Reading mutations in a minibinder against glutathione S-transferase kappa

The target is glutathione S-transferase kappa from Portuninae.

Target sequence: MAVSLGRAIKMKTKIELYYDVMSPFSWFAFEVLHRYKPHWNMDLHLKPVLLAGIIKTIGTTPEMLKSRNPHYHQEDIKRCAKYFNVPVELNDNVYESVIERGTLMPCRFLTAIDLLHPSFLERTSRELWKSAWSKHEDILSAEVLASAGLAAGLTPKALAEVKEQMGQPVTKQRLKAYTDEAVEHGAFGVPTVVTHAGAKPELFFGSDRFHLIAREINETWMGPEPDTVHTKL

Starting binder sequence: SSKKDDKKLEELYEKTKDFLSNLEKFYGSPKERIKAIKKYRKELKKILEKISDSEEHKKKKRDLLQYVHYSLEYYELDNLDD

In silico complex, binder last:
Amino acid sequence: MAVSLGRAIKMKTKIELYYDVMSPFSWFAFEVLHRYKPHWNMDLHLKPVLLAGIIKTIGTTPEMLKSRNPHYHQEDIKRCAKYFNVPVELNDNVYESVIERGTLMPCRFLTAIDLLHPSFLERTSRELWKSAWSKHEDILSAEVLASAGLAAGLTPKALAEVKEQMGQPVTKQRLKAYTDEAVEHGAFGVPTVVTHAGAKPELFFGSDRFHLIAREINETWMGPEPDTVHTKL
Amino acid sequence: SSKKDDKKLEELYEKTKDFLSNLEKFYGSPKERIKAIKKYRKELKKILEKISDSEEHKKKKRDLLQYVHYSLEYYELDNLDD
Repeated sequence: MAVSLGRAIKMKTKIELYYDVMSPFSWFAFEVLHRYKPHWNMDLHLKPVLLAGIIKTIGTTPEMLKSRNPHYHQEDIKRCAKYFNVPVELNDNVYESVIERGTLMPCRFLTAIDLLHPSFLERTSRELWKSAWSKHEDILSAEVLASAGLAAGLTPKALAEVKEQMGQPVTKQRLKAYTDEAVEHGAFGVPTVVTHAGAKPELFFGSDRFHLIAREINETWMGPEPDTVHTKL
Repeated sequence: SSKKDDKKLEELYEKTKDFLSNLEKFYGSPKERIKAIKKYRKELKKILEKISDSEEHKKKKRDLLQYVHYSLEYYELDNLDD
């Protein structure tokens, strides 16, 4: 490949984000990566997965999670929400309520959108996180899913198609395939970021690896809000 | 008493672990496993209602129900047939 004049067309680095709306840390990574789209030469692929599927496939159990300090975890979520400027409104019961009830139906809803109206996946994912973690609405409710789709810009007709698509075998197969694909890369939780910059993919877990991701893809980490650093240039 | 309830919760945890670990041994399809888990969850909830709701017991009940629910979501994910 010849580089002509320092403005050569450069292939974007494929970056996969495996996420579940159950996870506020997935929301942090999701927003950071979207803020970096104009700054990093990346082709961002959004892949909804089911965290319960990852955990079960790798043999992790709730017993293996018991030793965590729940108070520290909740405080850390609040600290990260402030740092990443993402409107997570955490209280003692909302986190446990989402975990207890799971996210299979929201994940199938997003997967159906990815199949039928892929340009709406980003906005609908964001609206579901807002519903669950900012507004404390029940994202297992068909009414709340519909409202999130409409807020994301789906027409009522497109939304009706998505609702029908959610139950189709191809939708179930896509969500399972993405969940299995994440595990095949070595995922053990969400968010999982996979970069394709070199000879083989590299995996990064969590929302605190962006300085290392930037180094891996030969880009610059400028903090969680890169646009504010660039306003003076 | 609190000691009796503590022992009952530990026995329920071990019974649940054994049930979930053996699902694929005793049930051949995702649909059968889903049905078995739903039946088990219904009976588990009845038993848990009889256990006192101390702060510690509430947490153990939630952990136990989450364990069952994660397995249910896993087999629902694996259920590709309609």

All structures here are computed, so every effect on binding is a prediction and not a measurement.

Problem: What does H69N, in helix 3, do to the starting binder?

Solution: Predicted binding is stronger, and this candidate becomes the current lead. Binder His69 lies against target Arg101 and Gly102 and hydrogen-bonds to the Arg101 backbone. Asn69 stays beside Arg101 but bonds to the backbone of target Glu100, while binder Arg62, Leu65 and Gln66 gain contacts. The smaller polar side chain may let the helix settle better against this target loop.

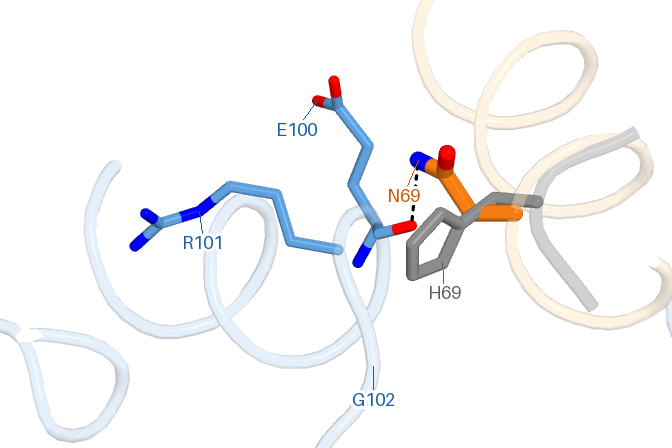
H69N with target Glu100, Arg101 and Gly102, showing the old side chain in gray, the new one in orange and target residues in blue. In every panel, a dashed line is a polar contact in that particular model; the text follows the consensus of the predictions, so the two can differ.

Problem: How does Y67L compare with the current lead?

Solution: Predicted binding is about the same, so Tyr67 stays. Leucine keeps the contact with target Thr61 but loses Pro62, and binder Asp63 no longer rests against target Lys66. The aromatic ring seems dispensable here.

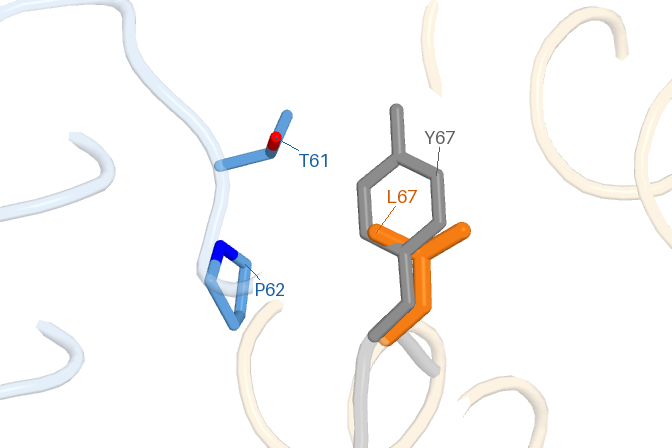
Y67L beside target Thr61 and Pro62.

Problem: What follows from the mutation Y74Q?

Solution: There is little change in predicted binding, and the mutation is set aside. Like tyrosine, the glutamine touches target Lys56. It also meets target Ala52 and hydrogen-bonds to its backbone, while binder Asp78 gains a salt bridge to Lys56. These extra polar contacts bring no evident benefit.

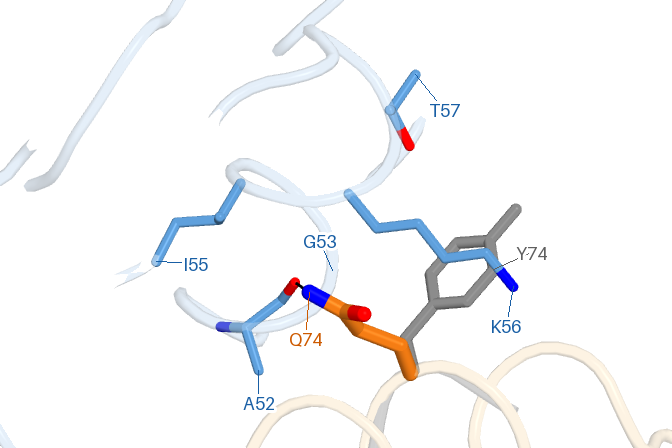
Y74Q among target Ala52, Gly53, Ile55, Lys56 and Thr57.

Problem: Does K59Y alter the prediction?

Solution: Predicted binding holds level, and the current lead stands. Binder Lys59 has no lasting partner, whereas Tyr59 leans on target Pro70 and hydrogen-bonds to target Gln74. Elsewhere, binder Arg62 trades target Glu96 for Asp92, binder Asp63 loses its salt bridge to target Lys66, and binder Glu14 nears the like-charged target Glu63. Gains and losses may cancel.

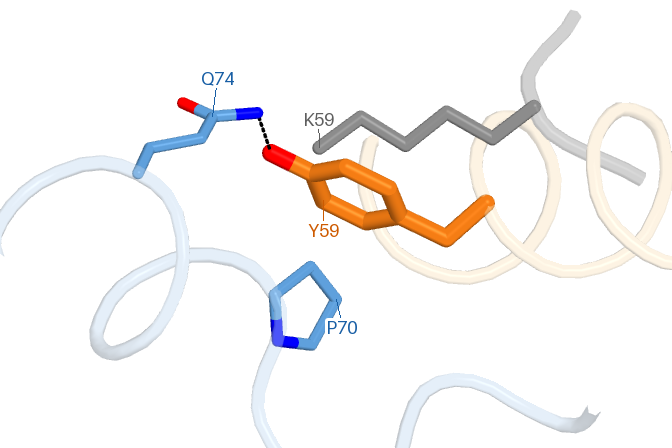
K59Y with target Pro70 and Gln74.

Problem: How does the combination K59Y+Y70I+D78I fare?

Solution: It gives stronger predicted binding, and all three mutations join H69N in the current lead. Binder Tyr59 again reaches target Pro70 and Gln74. Ile70 keeps the tyrosine's hydrophobic contacts with target Ala52 and Ile55 and adds target Leu65, giving up Met22, Pro62 and a hydrogen bond to the Ile99 backbone. Ile78 lies along target Lys176, where Asp78 forms a salt bridge.

Binder Tyr13 and Asp63 also gain hydrogen bonds to the target backbone, at Pro62 and Ser67 respectively. Because the mutations arrive together, none can take the credit alone.

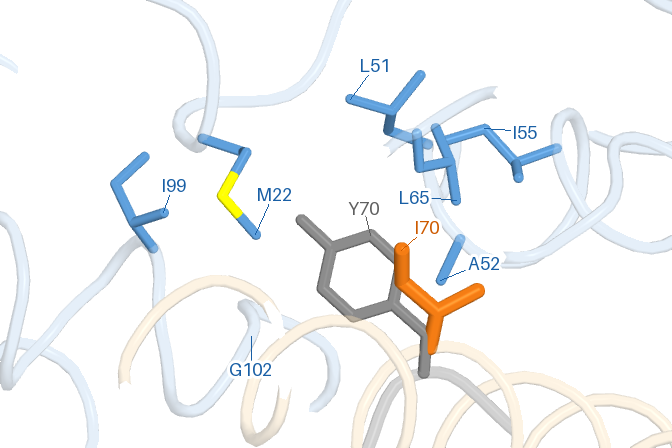
Y70I among target Met22, Leu51, Ala52, Ile55, Leu65, Ile99 and Gly102.

Problem: What is the effect of L77E, near the end of helix 3?

Solution: Predicted binding is weaker, so Leu77 is kept. The leucine nestles among target Leu50, Leu175, Lys176 and Thr179. Glutamate hydrogen-bonds to Thr179 but loses Leu175, and binder Glu76 and Leu80 lose touch with target Leu104 and Lys176, respectively. Placing a charge in this largely nonpolar patch probably costs more than the hydrogen bond returns.

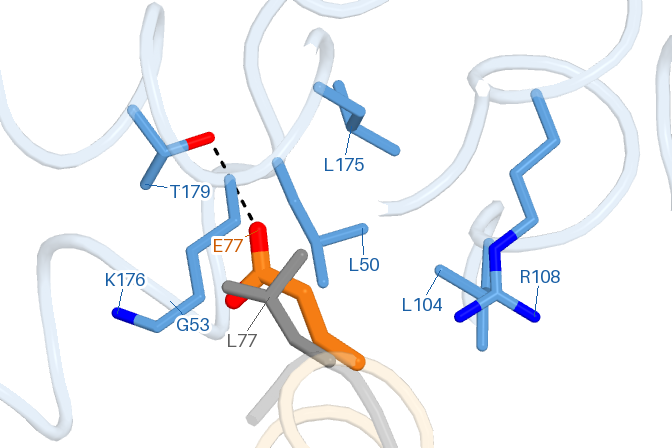
L77E with target Leu50, Gly53, Leu104, Arg108, Leu175, Lys176 and Thr179.

Problem: Where does R62V+E73M+Y74D stand against the current lead?

Solution: This candidate has much weaker predicted binding and is dropped. Binder Glu73 hydrogen-bonds to the backbone of target Thr103 and Leu104 at the start of a helix, where exposed amide groups suit a carboxylate. Methionine still touches target Ala52 and Leu104 but loses those bonds. Val62 gives up the arginine's salt bridges to target Asp92 and Glu100, while Asp74 stays against target Lys56. Losing Glu73 is a plausible cause, though its effect is not isolated.

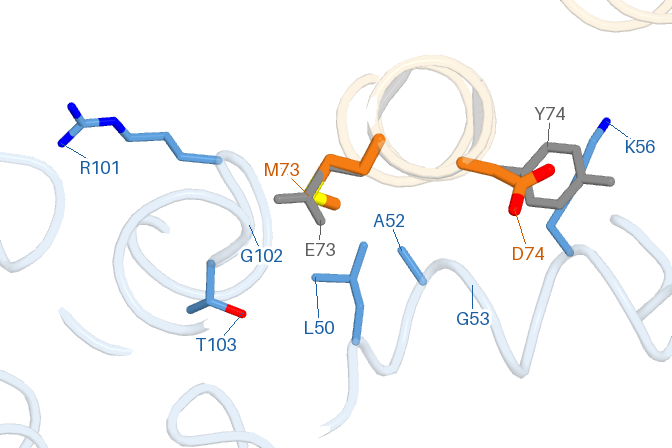
E73M+Y74D with target Leu50, Ala52, Gly53, Lys56, Arg101, Gly102 and Thr103.

Problem: What happens with E55P+E76L+L77V?

Solution: Predicted binding comes out weaker, and the current lead is retained. The shorter Val77 reaches target Leu50 and Lys176 but not Leu175 or Thr179. Leu76 preserves the glutamate's contacts with target Leu104 and Arg108, and Pro55 loses only a glancing contact with target His71. An underfilled patch around binder position 77 may explain the result, although proline could also disturb helix 3.

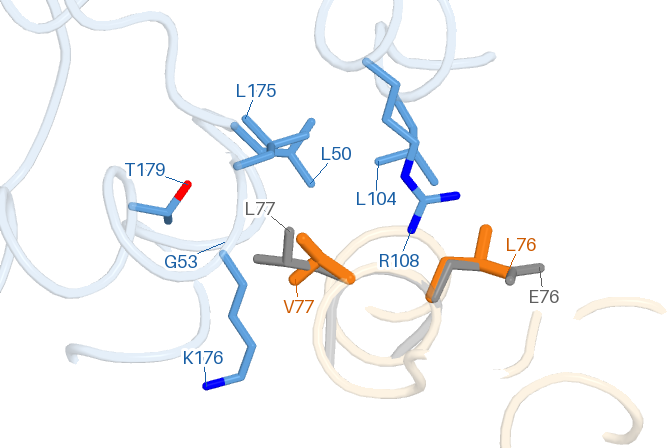
E76L+L77V with target Leu50, Gly53, Leu104, Arg108, Leu175, Lys176 and Thr179.

Problem: How does the binder respond to R62Q?

Solution: Its predicted binding is essentially unchanged, and Arg62 remains. Glutamine still touches target Glu100 but loses target Tyr95 and the salt bridges to Asp92 and Glu100. Those charge pairs apparently add little, perhaps because water competes for them.

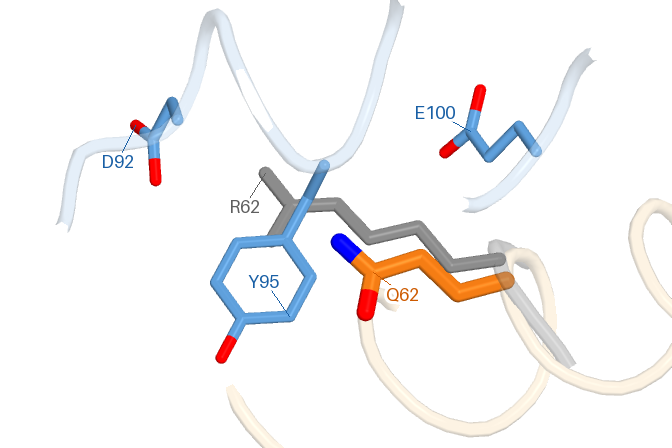
R62Q near target Asp92, Tyr95 and Glu100.

Problem: What does D82E do at the binder's C-terminus?

Solution: It leaves predicted binding about where it is and is not adopted. The salt bridge from Asp82 to target Lys172 gives way to a hydrogen bond from the binder's backbone to the same lysine. A flexible chain end may accommodate either arrangement.

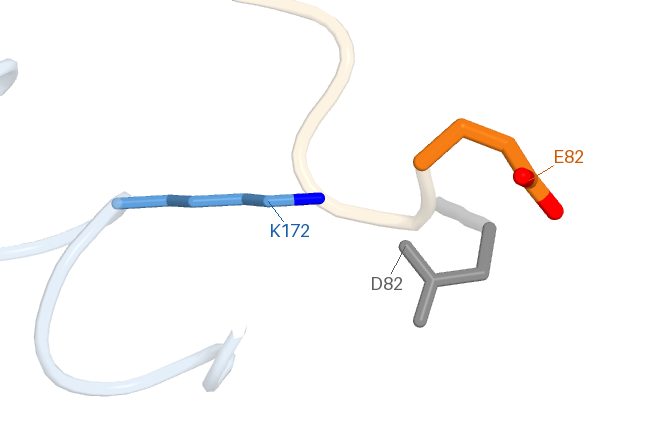
D82E beside target Lys172.

Problem: Does Y74F shift the outcome?

Solution: Predicted binding is similar, so the current lead keeps Tyr74. Either ring rests against target Lys56, suggesting that the tyrosine's hydroxyl group contributes little.

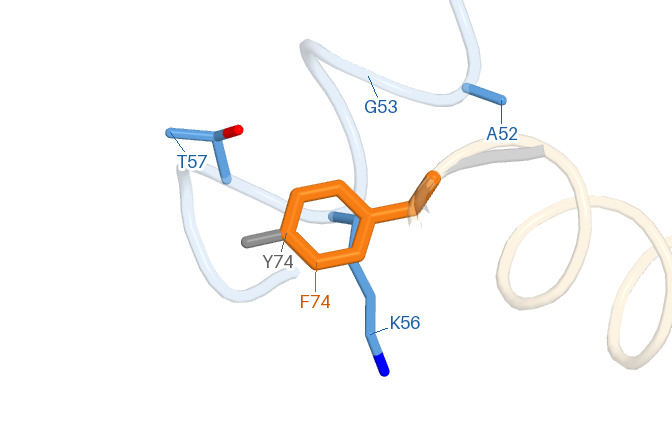
Y74F with target Ala52, Gly53, Lys56 and Thr57.

Problem: How does E55H+Q66H+Y67F compare?

Solution: No clear change in predicted binding results, and none of these mutations is carried forward. Phe67 extends the tyrosine's contact with target Pro62 to target Leu65 and Lys66. His66 sits against target Ile99, which Gln66 only brushes, and His55 finds no stable partner. Broader contact does not by itself improve the prediction.

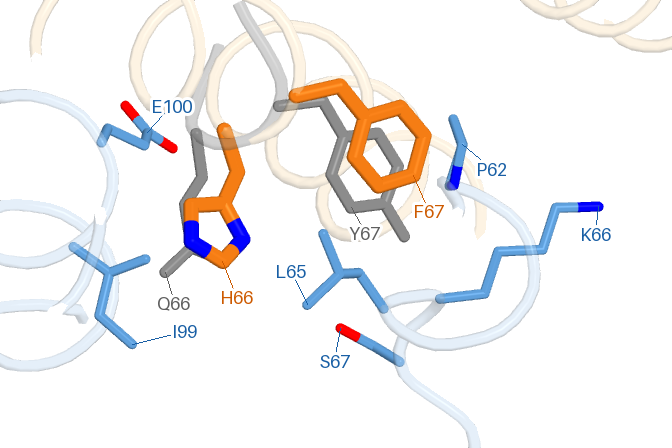
Q66H+Y67F with target Pro62, Leu65, Lys66, Ser67, Ile99 and Glu100.

Problem: What comes of E14K+Y67I+L77E?

Solution: Weaker predicted binding rules this candidate out. Lys14, in binder helix 1, removes a like-charge pairing with target Glu63, while Ile67 loses target Pro62 and only grazes target Leu65. Glu77 again loses target Leu175 and loosens the contacts of its neighbors. Since L77E is unfavorable alone, it is the likeliest cause.

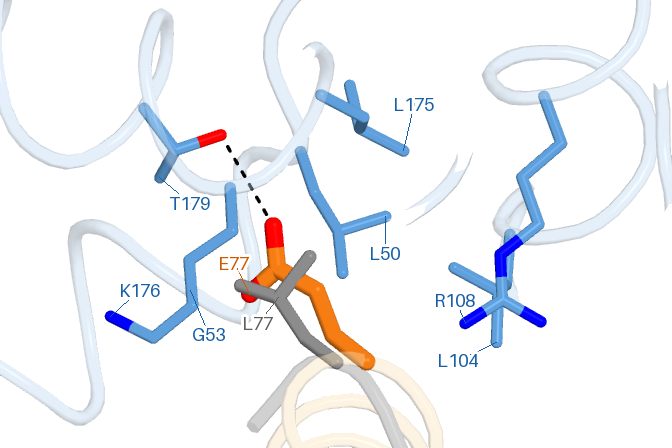
L77E amid target Leu50, Gly53, Leu104, Arg108, Leu175, Lys176 and Thr179.

Problem: What is the result of L65K+Y74N+L77E?

Solution: Predicted binding is much weaker, and the current lead stays. Binder Lys65 adds a salt bridge to target Glu100, and Asn74 still meets target Lys56. Glu77, however, loses both Leu175 and Thr179 of the target, and binder Tyr13 and Asp63 lose hydrogen bonds to target Pro62 and Ser67. The drop exceeds that of L77E alone, so the other mutations probably add to the cost, though their shares cannot be separated.

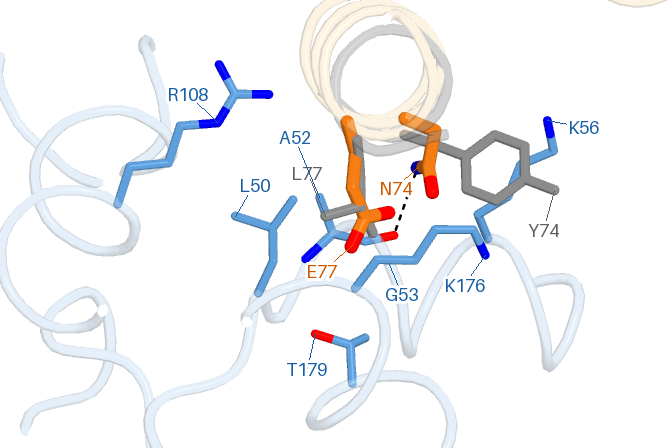
Y74N+L77E with target Leu50, Ala52, Gly53, Lys56, Arg108, Lys176 and Thr179.

Problem: What happens when I70Y restores the starting residue?

Solution: Predicted binding barely moves, and Ile70 is kept. Tyrosine covers the same target residues, Ala52, Ile55 and Leu65, and adds Met22. This patch appears to accept either side chain, which suggests that Y70I is not essential to the gain from K59Y+Y70I+D78I.

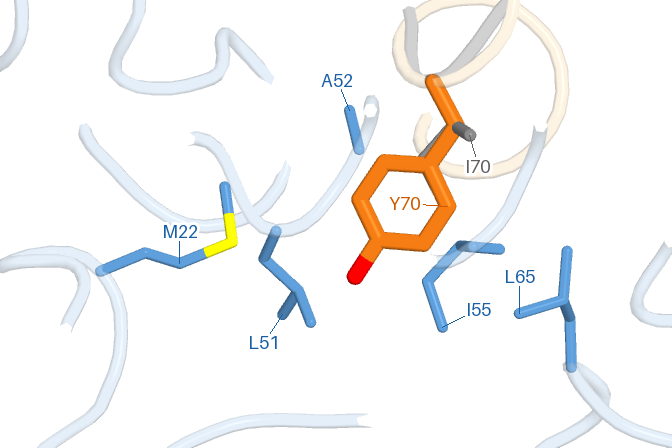
I70Y among target Met22, Leu51, Ala52, Ile55 and Leu65.

The best candidate overall is K59Y+H69N+Y70I+D78I. Its predicted binding is much stronger than that of the starting binder, and its interface is modeled with confidence.

Final binder sequence: SSKKDDKKLEELYEKTKDFLSNLEKFYGSPKERIKAIKKYRKELKKILEKISDSEEHKYKKRDLLQYVNISLEYYELINLDD

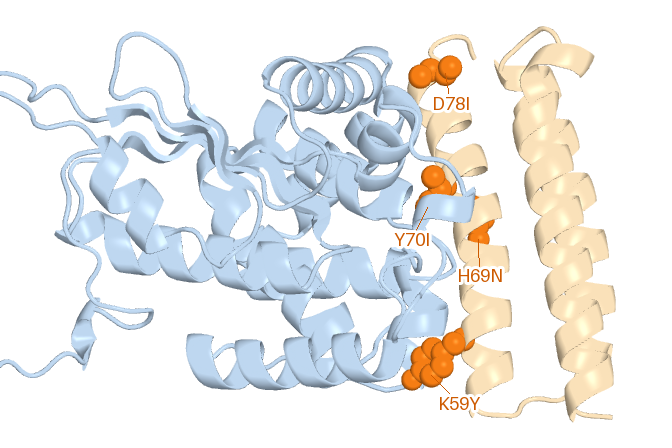
The whole final complex, with the target in pale blue, the binder in pale orange and side chains that differ from the start as orange spheres.

For this target, the predictions favor an interface carried mainly by binder helix 3. The clearest preferences are leucine at binder position 77, filling the patch between target Leu50 and Leu175, and asparagine over histidine at 69, bonding to the backbone of target Glu100. Glutamate at 73 probably matters for its bonds to the backbone of target Thr103 and Leu104. Position 70 takes isoleucine or tyrosine against target Ala52 and Ile55, and binder Tyr59 and Ile78 are supported only as part of a combination.

Binder positions 62, 67, 74 and 82 tolerate the single mutations tried, and an extra salt bridge or hydrogen bond is no guarantee of stronger predicted binding. The predictions argue most directly against glutamate at 77 and, from combined mutations only, against shortening Leu77 or replacing Glu73 with a nonpolar side chain.